Scientist: What surface does this minibinder cover?

Colleague: A largely nonpolar patch on a PylC N-terminal domain-containing protein from Pedobacter sp., formed by a helix, nearby loops and a strand. Every structure and outcome here is a computed prediction, with nothing measured in an assay.

Scientist: The target sequence is: MKILITGGTSATALKLLKTFSAHQVILADYGEVPSFSSAAYNLVSLGDRNDDTLAHTILNNCLDLAVDAVLPLQNYEIEALAKAEVLFNEFNIEVLLPRQEILEAYFTQGENVKADEYVIFIQGEIIFSTLENEFVALQGRGENLSGAYYFAHEKLYLITI

The starting binder, 63 residues long, is: QKSEEEEEKEDLIKLLFVMYRFELKQAIKEYEEDGDGDVEKLIKEIKEIFEMFMEILFEIINQ

Structure prediction before any mutation:
């Protein structure tokens, strides 16, 4: 599975990178990014940031790079990609976010929650977790969650930077 | 002969240092472009970048 992670020049992206050790990961960010390429990790530029075309820009990069999934970390990308999930899925690209109709339970525009504990879901299944918690596992399956989440105050918060 | 897992870890460490150098360059560039000459602010930012990247490095190594 090849995964594109936006916000790719951030320490948060690097921290999450090891949780995808069985995958190919492309780190991506807008504007100038340093050059890096290896068998497992690449770093690329998405080009210029344009908030009116975020989903289109990310989709085009996903197609050019032949990725299977995208994990958006930029706070300003989340609503756009959640709304575009059906379009991405038509090209066999998974959007690693909660579905649009449940997004507000996990994400508030302009807020960046940080915590020590985190979990990553793909289609309701935990692929990495720093904690063992039955309610977290049940919530992931019950809502068929995808994405990376901090766990704090008995609640899941979508990881953004 | 290195395993696939060892090669991946080495590549991750290389990527970490590429990103560290990038963050340092951005911090220095902003200091030079802002022009207020506050060296203490620059030094504080560099220390924060170093601590963050060293924490990630130790997590990778101790895995």
């Amino acid at each position: 599975m090849k995964i594109l992670i936006t916000g790719g020049t951030s320490a948060t992206a690097l921290k999450l990178l090891k949780t995808f050790s069985a995958h190919q990961v492309i780190l991506a960010d807008y504007g100038e990014v340093p050059s890096f390429s290896s068998a497992a990790y690449n770093l690329v530029s998405l080009g210029d940031r344009n908030d009116d075309t975020l989903a289109h820009t990310i989709l085009n990069n996903c197609l050019d790079l032949a990725v299977d999934a995208v994990l958006p970390l930029q706070n300003y990308e989340i609503e756009a990609l959640a709304k575009a999930e059906v379009l991405f899925n038509e090209f066999n690209i998974e959007v690693l976010l909660p579905r649009q109709e449940i997004l507000e339970a996990y994400f508030t525009q302009g807020e960046n929650v940080k915590a020590d504990e985190y979990v990553i879901f793909i289609q309701g299944e935990i692929i990495f977790s720093t904690l063992e918690n039955e309610f977290v596992a049940l919530q992931g399956r019950g809502e068929n969650l995808s994405g990376a989440y901090y766990f704090a105050h008995e609640k899941l918060y979508l990881i953004t930077i | 002969q290195k395993s696939e897992e060892e090669e991946e870890k080495e590549d991750l460490i290389k990527l970490l240092f590429v990103m560290y150098r990038f963050e340092l360059k951005q911090a220095i560039k902003e200091y030079e472009e802002d022009g207020d000459g506050d060296v203490e602010k620059l030094i504080k930012e560099i220390k924060e970048i170093f601590e963050m990247f060293m924490e990630i490095l130790f997590e990778i190594i101790n895995q």

Each mutant is compared with the best design so far, the template. Does Y20F, in the binder's first helix, impair binding?

Colleague: Y20 has no steady target contact, and predicted binding is left intact. F20 has none either, so the hydroxyl seems dispensable. The template keeps tyrosine.

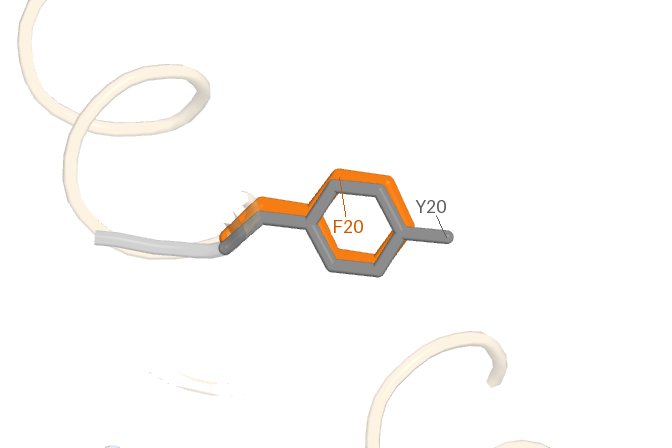
Y20F, with no target residue near enough to draw; close-ups show old side chains gray, new ones orange and target residues blue. The close-ups each come from a single predicted structure, whose polar contacts are dashed; some don't hold up in repeat predictions, and the text doesn't count them.

Scientist: In the second helix, I56 rests on target A11. Does I56V lose or gain affinity?

Colleague: It gains a lot in the prediction and becomes the template. V56 touches target A11, L14 and K15, while binder L12, L16 and F22 add contacts. The smaller side chain probably lets the binder settle closer.

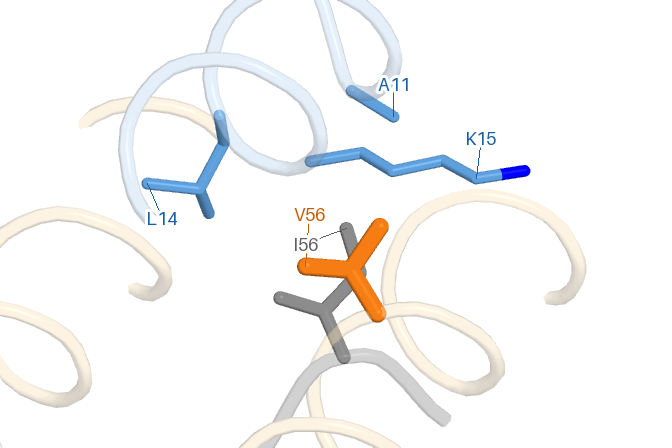
I56V with target A11, L14 and K15.

Scientist: Binder L15 lies against target L14, F36 and Y41. How does L15A compare?

Colleague: It is predicted to underperform badly. The mutant cannot be placed reliably, perhaps because alanine leaves a hole in the nonpolar center of the interface.

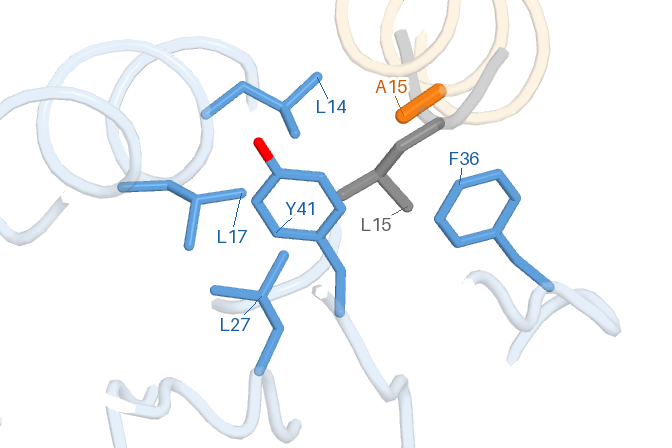
L15A with target L14, L17, L27, F36 and Y41.

Scientist: Binder E59 forms a salt bridge with target K18. Is E59S a gain-of-affinity edit?

Colleague: No, predicted affinity falls sharply. Serine still hydrogen-bonds to that lysine, which suggests that the negative charge, and perhaps the reach, is what matters.

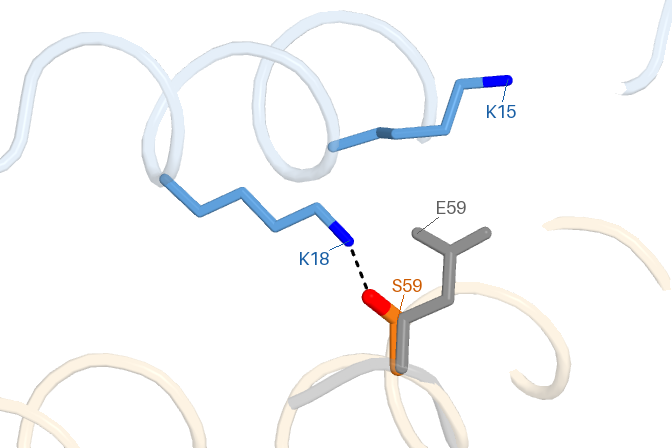
E59S with target K15 and K18.

Scientist: Binder D11 touches target S38. Does D11I impair binding?

Colleague: No, predicted binding improves, and I11 joins the template. It lies against target F36 and Y41, whose rings probably suit a hydrocarbon side chain better than a carboxylate.

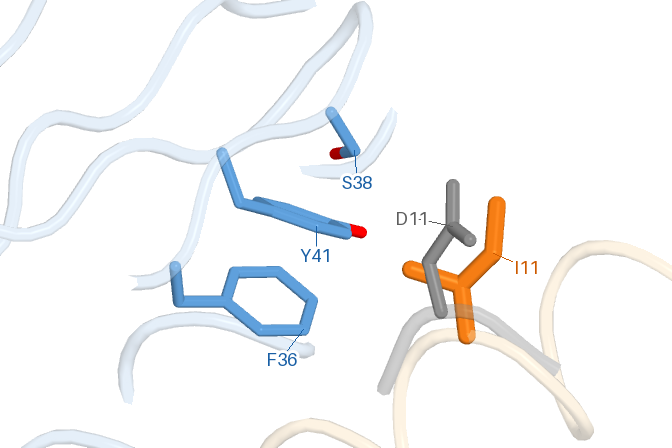
D11I with target F36, S38 and Y41.

Scientist: Binder M19 contacts target T9, L14 and L27. Does M19L lose or gain?

Colleague: It gains predicted affinity and is carried forward. L19 keeps target T9 and L14 and exchanges L27 for L43. Leucine may fill this space with less flexibility to give up.

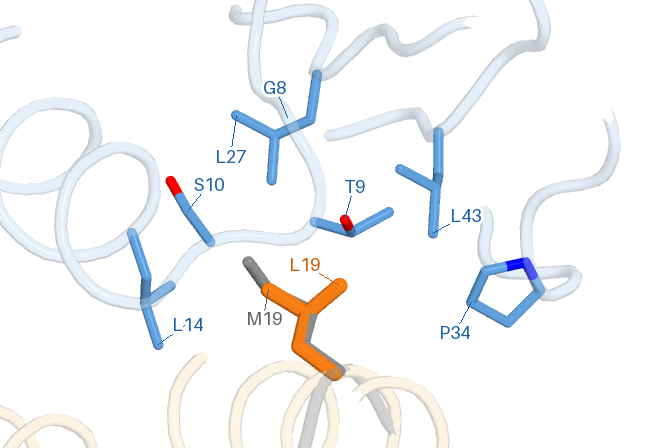
M19L with target T9, L14, L27, L43 and neighbors.

Scientist: Binder E23 touches and hydrogen-bonds to target T9. How does E23Q compare?

Colleague: It is expected to match the template, so E23 stays. Glutamine keeps those interactions and adds a hydrogen bond to that threonine's backbone. The charge appears unnecessary.

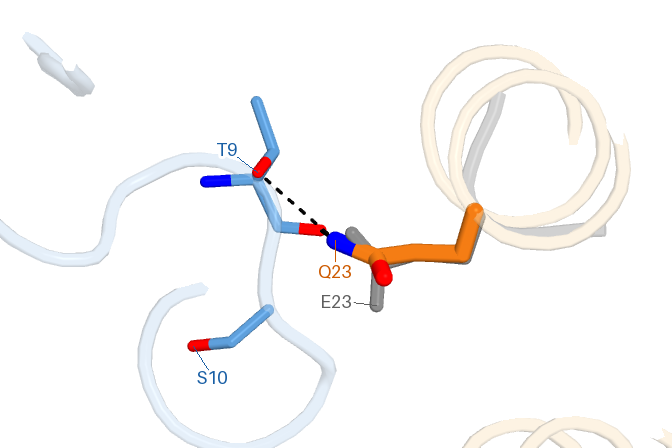
E23Q with target T9 and S10.

Scientist: Does E23R, at that same contact, raise affinity?

Colleague: No, predicted affinity is about unchanged, and E23 again stays. Arginine touches target T9 without the hydrogen bond, so even that bond seems optional.

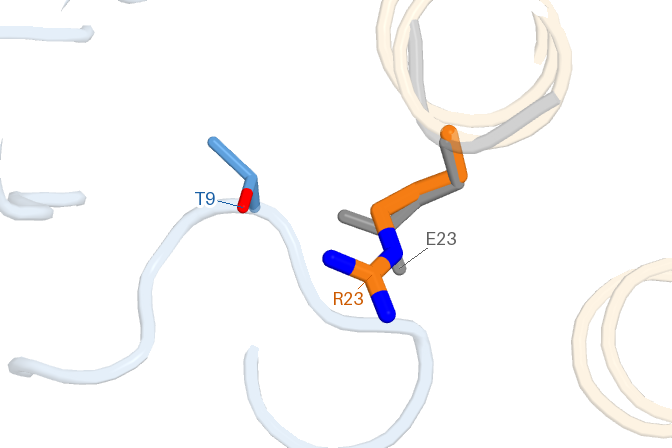
E23R with target T9.

Scientist: Binder F22 spans target T9, E32, V33 and P34. Does F22V impair binding?

Colleague: Yes, severely, in the prediction. Valine reaches only target T9 and P34, and binder E55 loses its salt bridge to target K114. Less coverage of the loops and valine's modest helix propensity may both contribute.

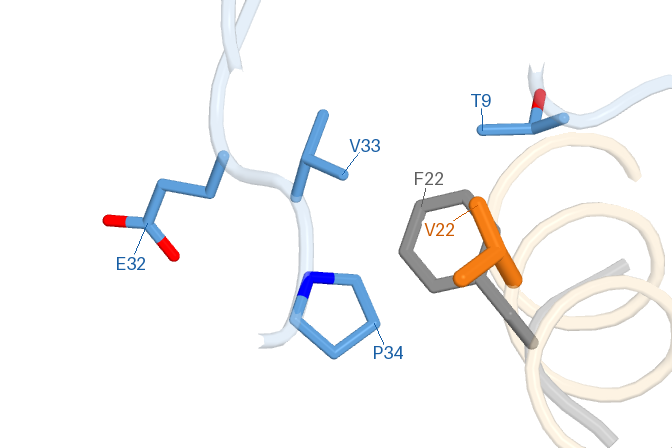
F22V with target T9, E32, V33 and P34.

Scientist: Binder L15 now touches target L14, L27 and F36. Does L15Y lose or gain?

Colleague: It loses heavily in the prediction, and no dependable binding arrangement emerges. Taken with alanine, this suggests a space fitted to leucine, too tight for a bulky ring with a polar tip.

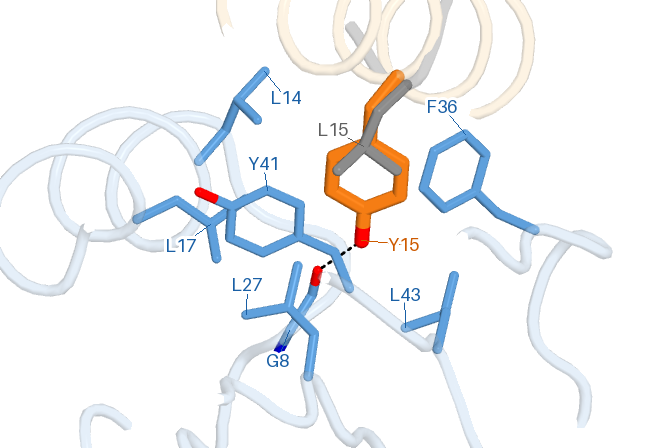
L15Y with target L14, L27, F36, Y41 and neighbors.

Scientist: Back at binder F22, on the target's loops, how does F22Y compare?

Colleague: It is predicted to underperform. Tyrosine keeps target T9, V33 and P34 and hydrogen-bonds to the backbone of E32. That bond may not repay the cost of accommodating the hydroxyl.

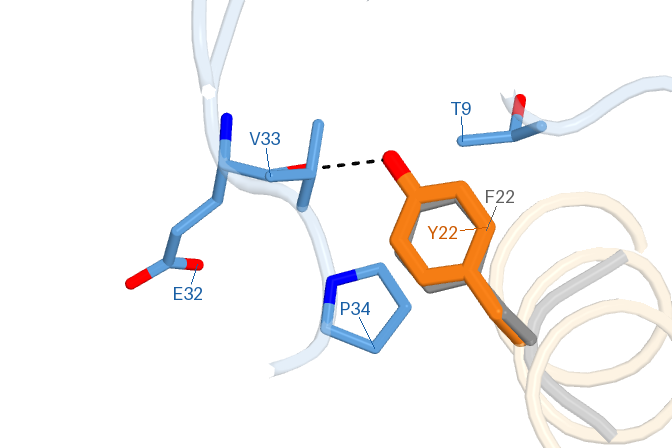
F22Y with target T9, E32, V33 and P34.

Scientist: Binder F53 sits against target S10 and A11. Is F53L a gain?

Colleague: No, predicted affinity drops steeply, and the binder's placement becomes uncertain. The ring may cover these small residues better, or brace the binder's two helices.

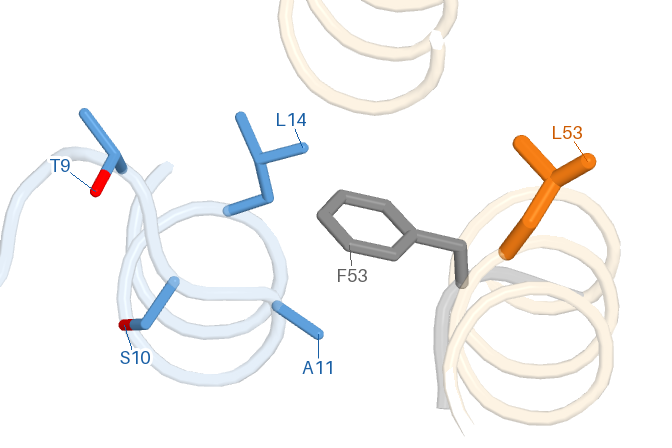
F53L with target T9, S10, A11 and L14.

Scientist: Binder L19 meets target T9, L14 and L43. Does L19N impair binding?

Colleague: Yes, predicted binding suffers greatly, with no trustworthy pose. Methionine and leucine both fit here, so the likely problem is burying a polar amide among target leucines.

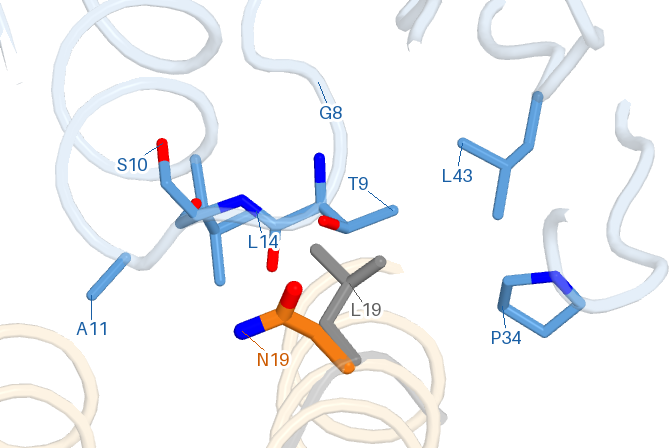
L19N, laid onto the template's pose, with target T9, L14, L43 and neighbors.

Scientist: Does F22N lose or gain at the binder's contact with target T9 and E32 through P34?

Colleague: It loses predicted affinity. Asparagine retains only target P34, and binder E23 loses its hydrogen bond to target T9. Phenylalanine seems the best fit, though the contacts don't explain why asparagine costs less than valine.

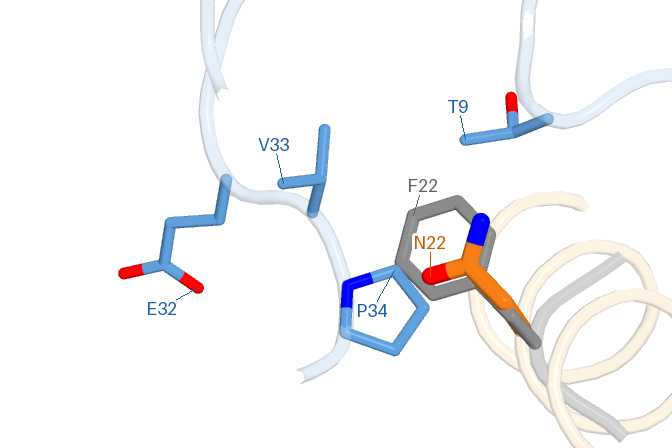
F22N with target T9, E32, V33 and P34.

Scientist: Binder K14 only grazes target F36. How does K14L compare?

Colleague: It is expected to underperform. Leucine does settle against target F36, but binder L12 loses target K18 and binder L15 loses target L27. The new contact may pull the helix out of position.

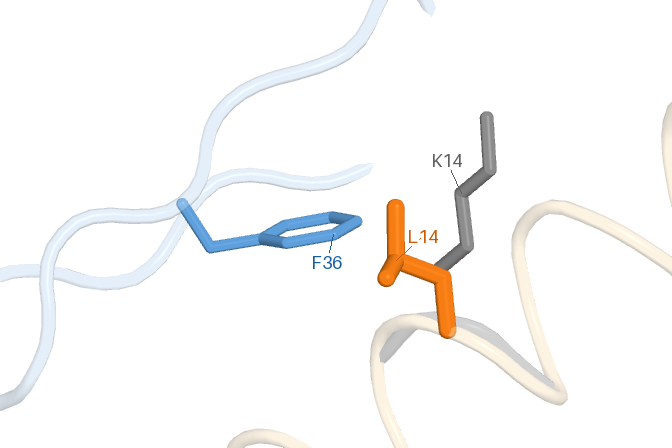
K14L with target F36.

Scientist: Binder L12 touches target K18 and Y41. Does L12K improve affinity?

Colleague: No, predicted affinity is much reduced. Lysine keeps only target Y41, and binder I60 also loses target K18. Repulsion between the two lysines is a plausible cause.

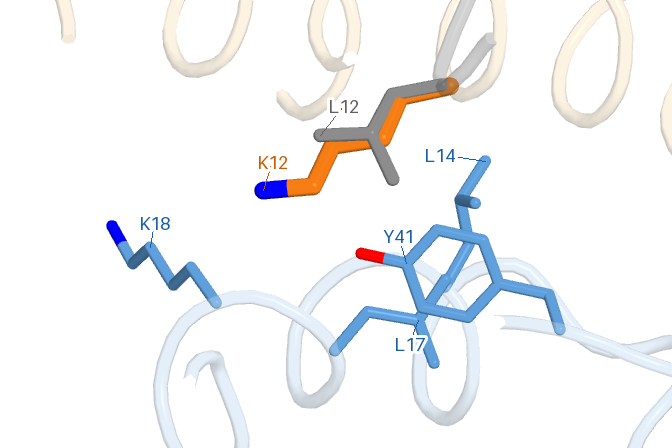
L12K with target L14, L17, K18 and Y41.

Scientist: Binder I60 leans on target K18. Does I60W impair binding?

Colleague: Yes, predicted binding is impaired. Tryptophan reaches target L14 as well as K18, but binder E55 loses its salt bridge to target K15, and some first-helix contacts go too. The bulk probably shifts the binder.

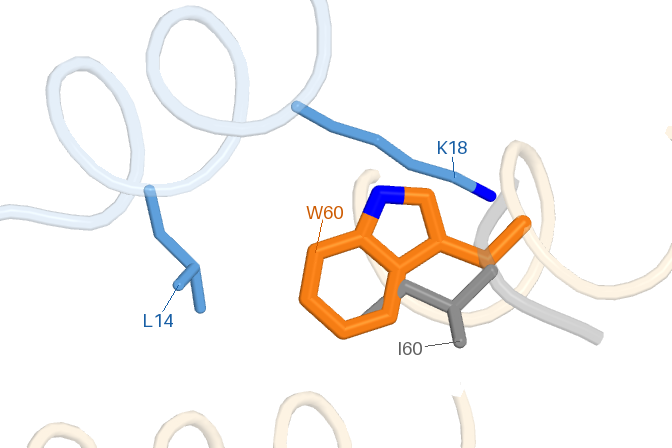
I60W with target L14 and K18.

Scientist: Binder E8 rests against target Y41 and hydrogen-bonds to it. Does E8M lose or gain?

Colleague: It loses predicted affinity. Methionine still touches the tyrosine but drops the hydrogen bond, while binder L15 and L19 lose target L27 and L43. That bond may help hold the helix in place.

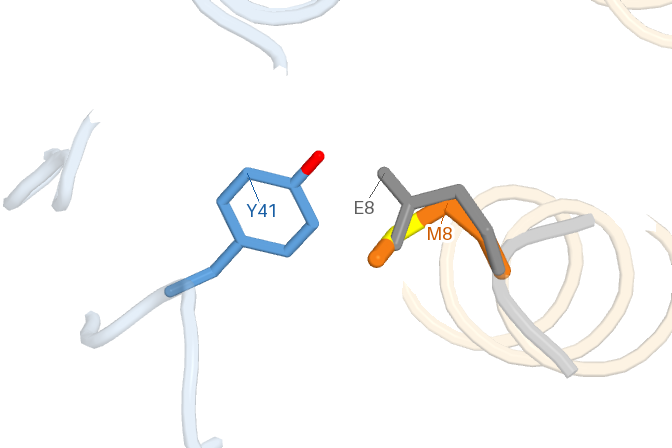
E8M with target Y41.

Scientist: Which design comes out best overall?

Colleague: The template carrying I56V, D11I and M19L. It is predicted to bind far better than the start, with a confidently modelled interface. Its sequence is: QKSEEEEEKEILIKLLFVLYRFELKQAIKEYEEDGDGDVEKLIKEIKEIFEMFMEVLFEIINQ

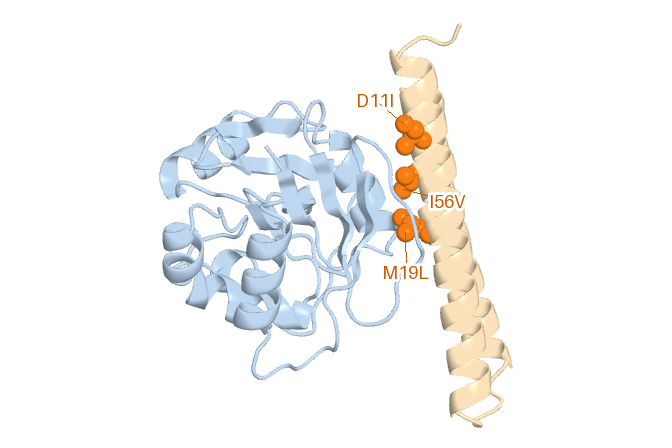
The whole final complex, with the target pale blue, the binder pale orange and side chains that differ from the start as orange spheres.

Scientist: So what does this target want from a binder?

Colleague: The predictions favor a closely fitted nonpolar center. On the binder's first helix, that means leucines at 15 and 19 around target L14, isoleucine at 11 against target F36 and Y41, leucine at 12 beside target K18, and phenylalanine at 22 over the loop containing target P34. On the second helix, they favor phenylalanine at 53 and a compact valine at 56, both by target A11.

At the edges, they favor binder E8 hydrogen-bonding to target Y41 and binder E59 pairing with target K15 and K18. Binder positions 20 and 23 tolerate the edits tried.

The predictions argue against shrinking or enlarging binder L15, a polar side chain at 19, a positive charge at 12, and replacing either interface phenylalanine. Extra nonpolar contact is no guarantee either: leucine at binder position 14 and tryptophan at 60 both add some, yet lower predicted affinity.